Student: How can a small binder grip a site that mixes greasy phenylalanines, a strand's polar backbone and charged loops? The target is Maturase K from Rotaria, possibly just one domain of it.

Target sequence: MDERSFEHEFFLRIAQSFPLMEKLKVVNETPQKNKLCSESKHDNRDLSIIKYPHLNDLILYEVHDDYIEQFLVDTKMCVSNHVNLSIEYEPLRRVTHNFTRNVTRSSCTKLNSLYLNGKRRASKLVKTYFPHTKIL

Starting binder, 82 residues: MKTVEEKIEELKKEAKEIIKENDLPGDSVKYPLMIKKDKKYIAVEILFYKDKKGRIKSSLEIEFKDKEVNLEEFPEAILLNL

Tutor: It must cover the greasy groups without stranding polar ones. All structures and binding effects here are computed predictions, not measurements. Initially, the binder's first helix meets target Ser17 and Phe18, while Leu60, Ile62 and Phe64 of its third strand lie against target residues including Met21, Leu24 and Phe6.

Student: The first trial changes binder serine 58 to glycine and glutamate 63 to leucine. What happens?

Tutor: It ranks worse than the start. Ser58 grazed target Leu20 and Glu22, and Glu63 touched target Val27. Glycine may loosen the strand, but the variant has no reliable placement to interpret.

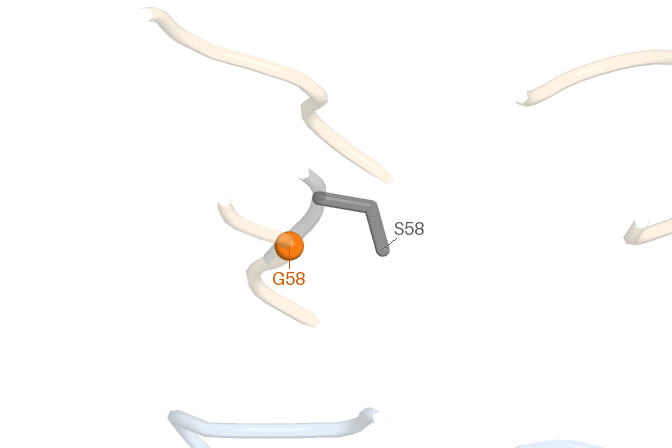
Serine 58 to glycine, with no target residue close enough to draw; close-ups show old side chains gray, new ones orange and target residues blue. The close-ups each come from a single predicted structure, whose polar contacts are dashed; the discussion ignores those that don't recur across predictions.

Student: And glutamate 63 to proline, with glutamate 68 to alanine?

Tutor: Predicted affinity decreases sharply. The binding geometry becomes uncertain. Binder Glu68 had no steady target contact, so I suspect the proline, which lacks a backbone NH and fits strands poorly.

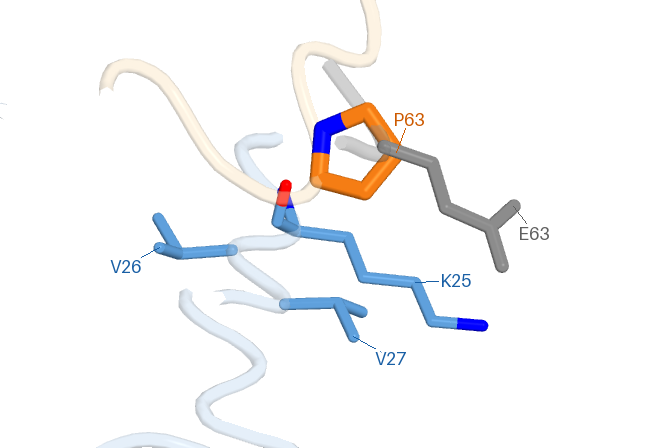
Glutamate 63 to proline, laid onto the earlier pose, near target Lys25, Val26 and Val27.

Student: What about phenylalanine 64 to isoleucine and lysine 65 to tyrosine?

Tutor: This ranks better and becomes the running best. Phe64 touched only target Phe6. In a shifted pose, Ile64 reaches target Phe6, Phe10, Leu24 and Val26, and its backbone hydrogen-bonds with Lys25 and Val27. Tyr65 rests on target Val27, where lysine had no steady contact. Branched isoleucine favors strands and may help the chains pair, though the changes share the credit.

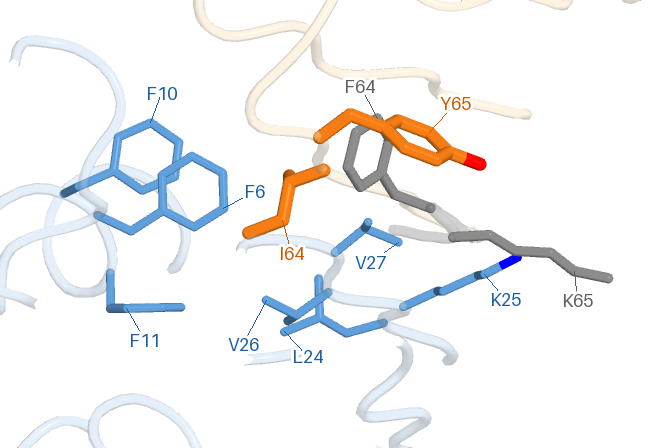
Phenylalanine 64 to isoleucine and lysine 65 to tyrosine, with the old binder laid onto the new pose, near target Phe6, Phe10 and Leu24 through Val27.

Student: From there, lysine 40 to asparagine and tyrosine 65 to glutamate?

Tutor: The pair is expected to reduce affinity. Lys40, in the binder's second strand, hydrogen-bonded to target Glu3's backbone and lay against Phe6 and Phe10. Shorter Asn40 only brushes target Arg4. Glu65 still meets target Val27, but a carboxylate probably covers it less well than a ring.

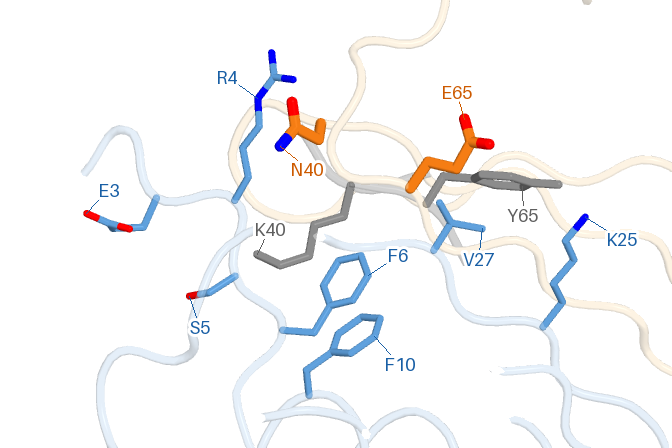
Lysine 40 to asparagine and tyrosine 65 to glutamate, near target Glu3, Arg4, Phe6, Phe10 and Val27.

Student: Serine 59 to asparagine, with isoleucine 64 to valine?

Tutor: That is predicted to weaken binding. The pose shifts, and binder position 59 trades a hydrogen bond to target Glu22 for contact with Lys23. Val64 touches target Phe6 and Asn28, losing Phe10, Leu24, Val26 and the backbone pairing. Valine is branched too, so size seems to matter as well.

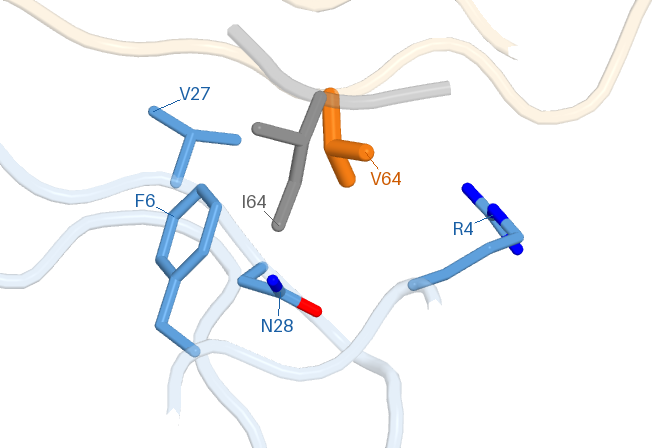
Isoleucine 64 to valine, with the old binder laid onto the new pose, near target Arg4, Phe6, Val27 and Asn28.

Student: Isoleucine 64 to arginine, with aspartate 66 to asparagine?

Tutor: It ranks far worse. No dependable pose emerges. Binder Asp66, in the loop after the third strand, had hydrogen-bonded to target Val27, Glu29 and Thr30. Ile64 sat among hydrophobic side chains, where burying arginine's charge would plausibly be costly.

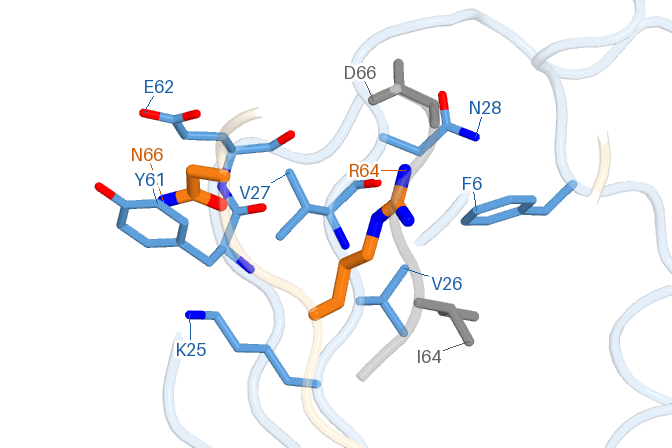
Isoleucine 64 to arginine and aspartate 66 to asparagine, laid onto the earlier pose, near target Phe6 and Lys25 through Asn28.

Student: How about glutamate 61 to threonine and glutamate 63 to tyrosine?

Tutor: Predicted affinity decreases. These positions still touch target Lys23 and Lys25 respectively, while binder Asp66 loses its hydrogen bond to target Thr30. Removing negative charge beside lysines may cost some attraction, although neither glutamate formed a salt bridge.

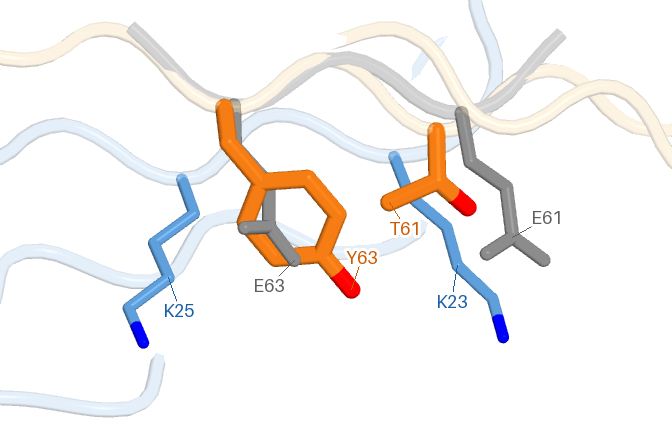
Glutamate 61 to threonine and glutamate 63 to tyrosine, near target Lys23 and Lys25.

Student: And glutamate 63 to tyrosine alongside tyrosine 65 to methionine?

Tutor: This also ranks worse. Tyr63 keeps the contact with target Lys25, but Met65 merely grazes target Phe6 and Val27. A flexible chain may cover Val27 less well than tyrosine's flat ring.

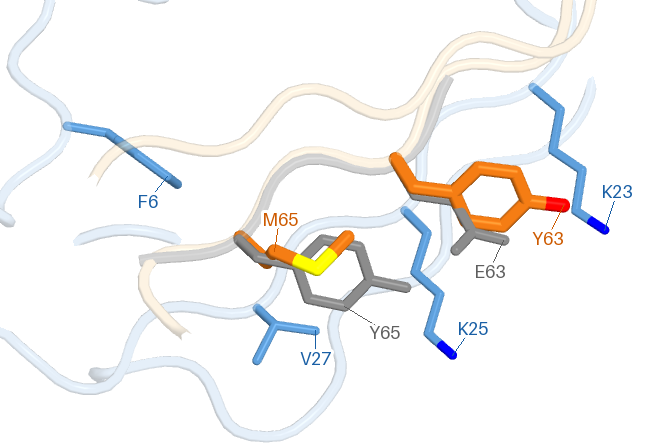
Tyrosine 65 to methionine and glutamate 63 to tyrosine, near target Phe6, Lys23, Lys25 and Val27.

Student: Lysine 40 to isoleucine, with glutamate 63 to aspartate?

Tutor: Together they are expected to reduce affinity. Ile40 touches target Arg4, giving up Glu3, Phe6 and Phe10, and Asp63 has no steady contact with target Lys25. Both replacements are shorter, which suggests that reach matters.

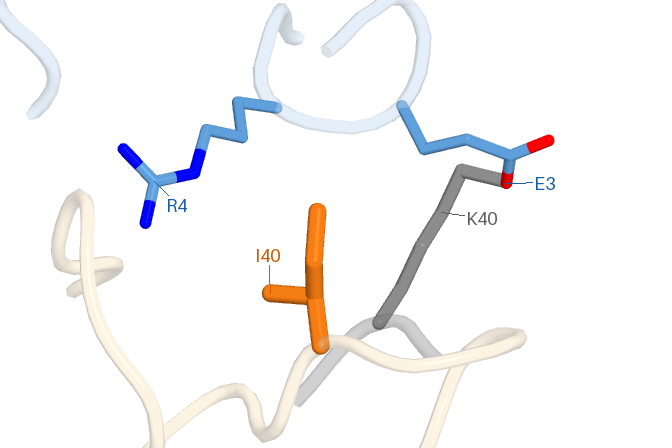
Lysine 40 to isoleucine, with the old binder laid onto the new pose, near target Glu3 and Arg4.

Student: What of tyrosine 65 to tryptophan and lysine 67 to arginine?

Tutor: They are predicted to weaken binding greatly. Trp65 still lies on target Val27, and Arg67 forms a salt bridge with target Glu62, which lysine hardly reached. Binder Asp66 loses its bond to target Thr30, but the contacts do not explain so large a drop.

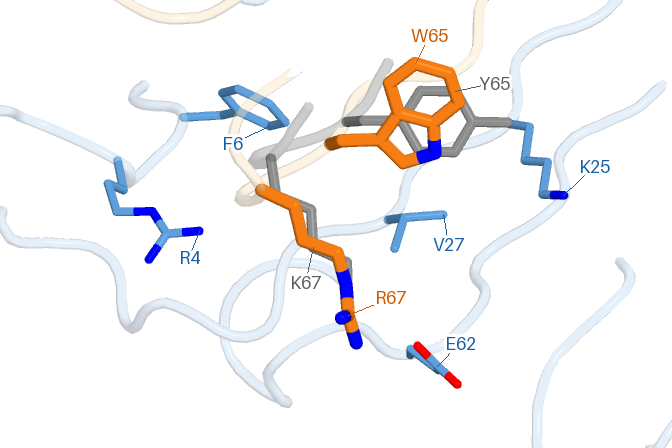
Tyrosine 65 to tryptophan and lysine 67 to arginine, near target Val27 and Glu62.

Student: Next, binder aspartate 23 to glycine and aspartate 66 to asparagine?

Tutor: Predicted affinity increases, making this the running best. Asn66 keeps hydrogen bonds to target Val27 and Thr30, loses the one to Glu29, and adds bonds to Asn28 and Arg4's backbone, plus contact with Phe6. An amide can donate as well as accept, which may suit this pocket. Binder Lys67 also gains a salt bridge to target Glu62. Loop position 23 has no steady target contact either way, but could contribute indirectly.

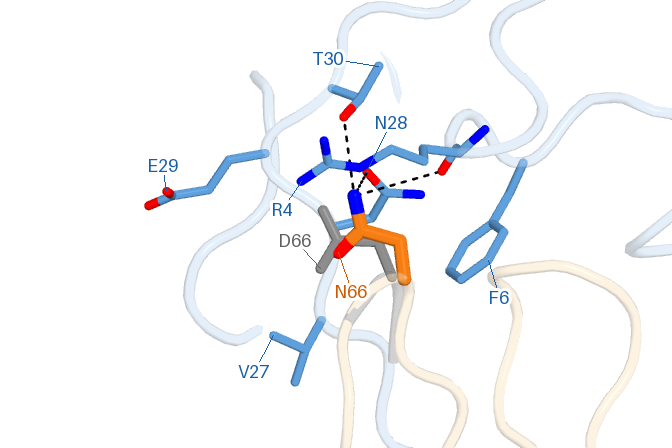
Aspartate 66 to asparagine, near target Arg4, Phe6 and Val27 through Thr30.

Student: On that design, leucine 60 to isoleucine and tyrosine 65 to proline?

Tutor: The variant ranks far worse. Ile60 keeps target Met21 and backbone pairing but loses Phe18, while Pro65 scarcely reaches target Val27. Thinner hydrophobic coverage and proline's constraint on the strand could both contribute.

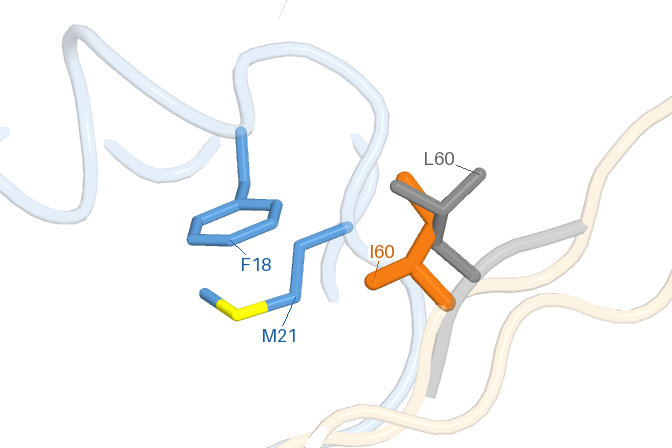
Leucine 60 to isoleucine, near target Phe18 and Met21.

Student: Tyrosine 65 to lysine, with asparagine 66 to aspartate?

Tutor: Predicted affinity decreases steeply. Lys65 only skims target Phe6 and Val27. Asp66 loses target Arg4, Phe6 and the hydrogen bond to Asn28. Restoring these starting residues appears to undo both packing and polar contacts.

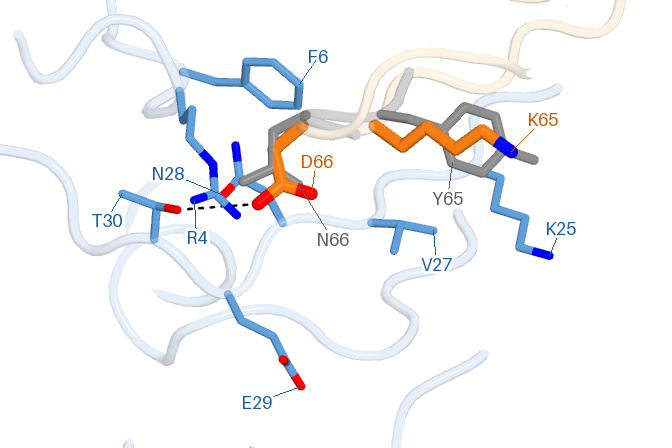
Asparagine 66 to aspartate and tyrosine 65 to lysine, near target Arg4, Phe6, Val27, Asn28 and Thr30.

Student: Lysine 37 to leucine and asparagine 66 to proline?

Tutor: This ranks worse. Leu37, in the binder's first strand, removes a positive charge near target Arg13 and touches Phe10 and Arg13. Pro66 still contacts target Arg4, Phe6 and Asn28 but loses all of asparagine's hydrogen bonds, which may outweigh any relief from repulsion.

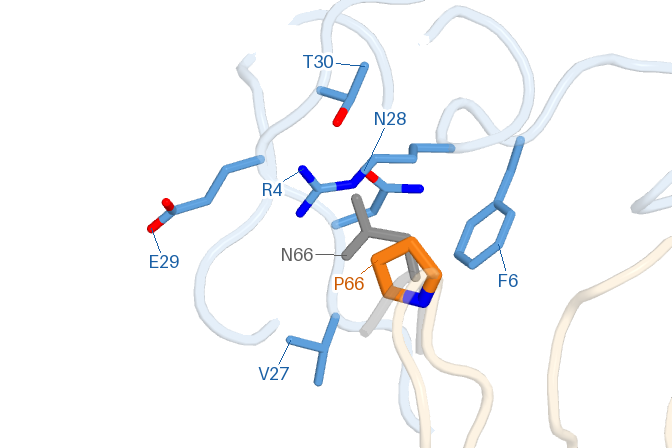
Asparagine 66 to proline, near target Arg4, Phe6 and Val27 through Thr30.

Student: What about lysine 40 to arginine and isoleucine 64 to methionine?

Tutor: That is expected to reduce affinity. Arg40 keeps target Glu3 and Phe6 but loses Phe10. Met64 preserves the backbone pairing and exchanges target Val26 for Ile14. These similar residues may simply fit the hydrophobic cluster less snugly.

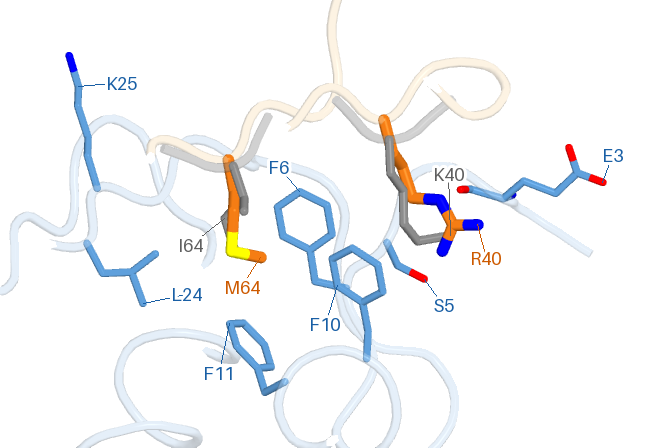
Isoleucine 64 to methionine and lysine 40 to arginine, near target Glu3, Phe6, Phe10, Phe11 and Leu24.

Student: Serine 59 to leucine, with asparagine 66 to arginine?

Tutor: The pair is predicted to weaken binding substantially. Leu59 touches target Glu22 without serine's hydrogen bond. Arg66 keeps only the backbone bond to target Val27 among its hydrogen bonds, and brings positive charge near target Arg4, which likely repels it.

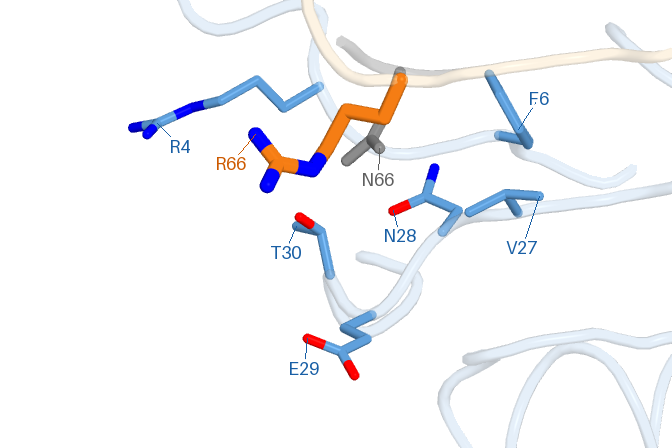
Asparagine 66 to arginine, near target Arg4, Phe6 and Val27 through Thr30.

Student: Glutamate 61 to histidine and lysine 67 to tyrosine?

Tutor: This ranks far better and becomes the running best. His61 touches target Lys23, as glutamate did. Tyr67 gives up the salt bridge to target Glu62 and joins binder Tyr65 on target Val27. Covering a nonpolar surface may be worth more than a charge pair that competes with water, though histidine's share cannot be separated.

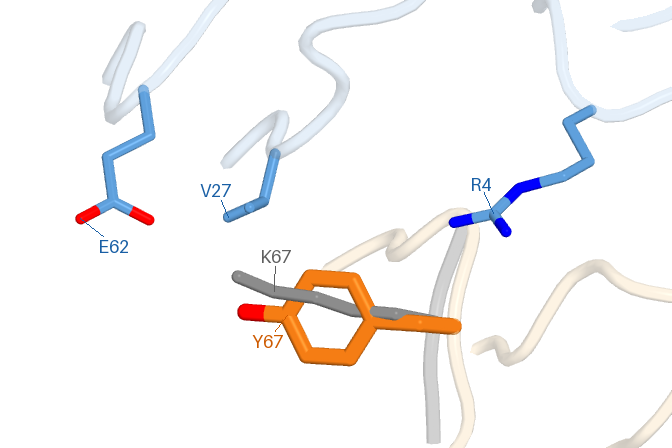
Lysine 67 to tyrosine, near target Arg4, Val27 and Glu62.

Student: From there, serine 59 to glutamate and tyrosine 67 to isoleucine?

Tutor: Predicted affinity decreases markedly. Glu59 loses the hydrogen bond to target Glu22, whose charge may repel it, and just brushes Lys23. Ile67 has no steady contact with target Val27, suggesting that hydrophobicity without the ring's reach is insufficient.

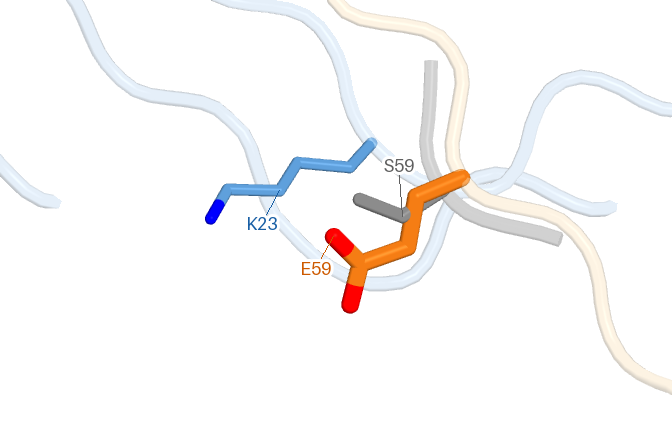
Serine 59 to glutamate, with the old binder laid onto the new pose, near target Lys23.

Student: And tyrosine 65 to phenylalanine, with asparagine 66 to aspartate?

Tutor: It ranks far worse. Phe65 still rests on target Val27, whereas Asp66 loses target Phe6 and the hydrogen bonds to Arg4 and Asn28. That points toward the missing amide, although tyrosine's hydroxyl may matter too.

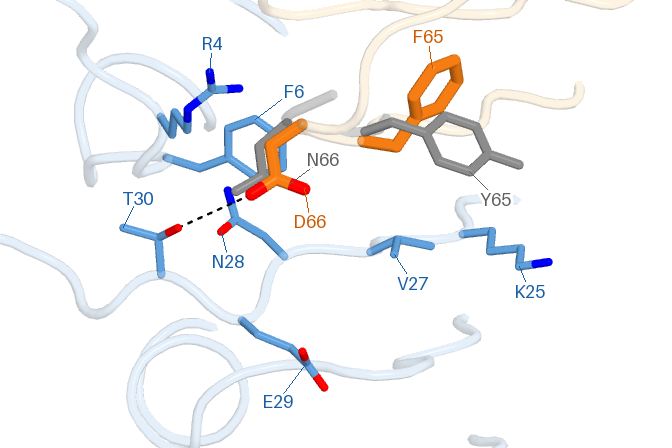
Asparagine 66 to aspartate and tyrosine 65 to phenylalanine, near target Arg4, Phe6, Val27, Asn28 and Thr30.

Student: Which design is best overall?

Tutor: The one carrying Gly23, His61, Ile64, Tyr65, Asn66 and Tyr67. It ranks far better than the start, and its interface is predicted with confidence.

Final sequence: MKTVEEKIEELKKEAKEIIKENGLPGDSVKYPLMIKKDKKYIAVEILFYKDKKGRIKSSLHIEIYNYEVNLEEFPEAILLNL

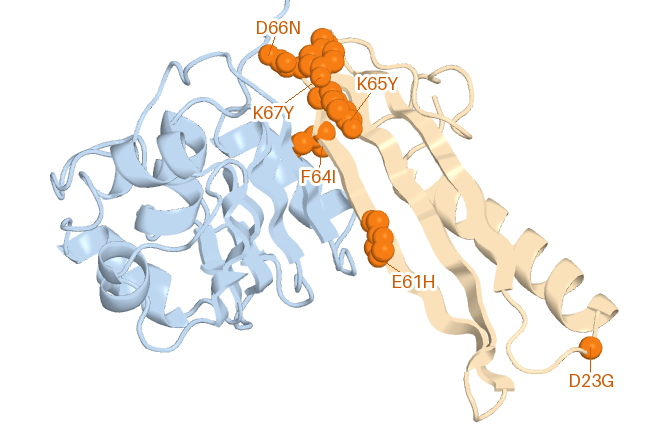
The whole final complex, with the target pale blue, the binder pale orange and side chains differing from the start as orange spheres.

Student: So what does this target want from a binder?

Tutor: The predictions favor a strand whose backbone pairs along target Glu22 to Val27. Binder Leu60, Ile62 and Ile64 supply hydrophobic side chains for the cluster around target Phe6, Phe10, Phe18 and Leu24, and the first helix helps cover Phe18. Tyrosines at binder positions 65 and 67 cover target Val27, while Asn66 offers a neutral amide to target Arg4, Asn28 and Thr30. Also favored on the binder are a small hydrogen-bonding serine at 59, a long lysine at 40, and histidine at 61 and glutamate at 63 beside the target's lysines.

The predictions argue against proline at binder positions 63, 65 and 66, charge at 64 or 66, shorter side chains at 40 or 64, and giving up tyrosine packing for a salt bridge. Because the changes came in pairs, each single-position preference remains an inference.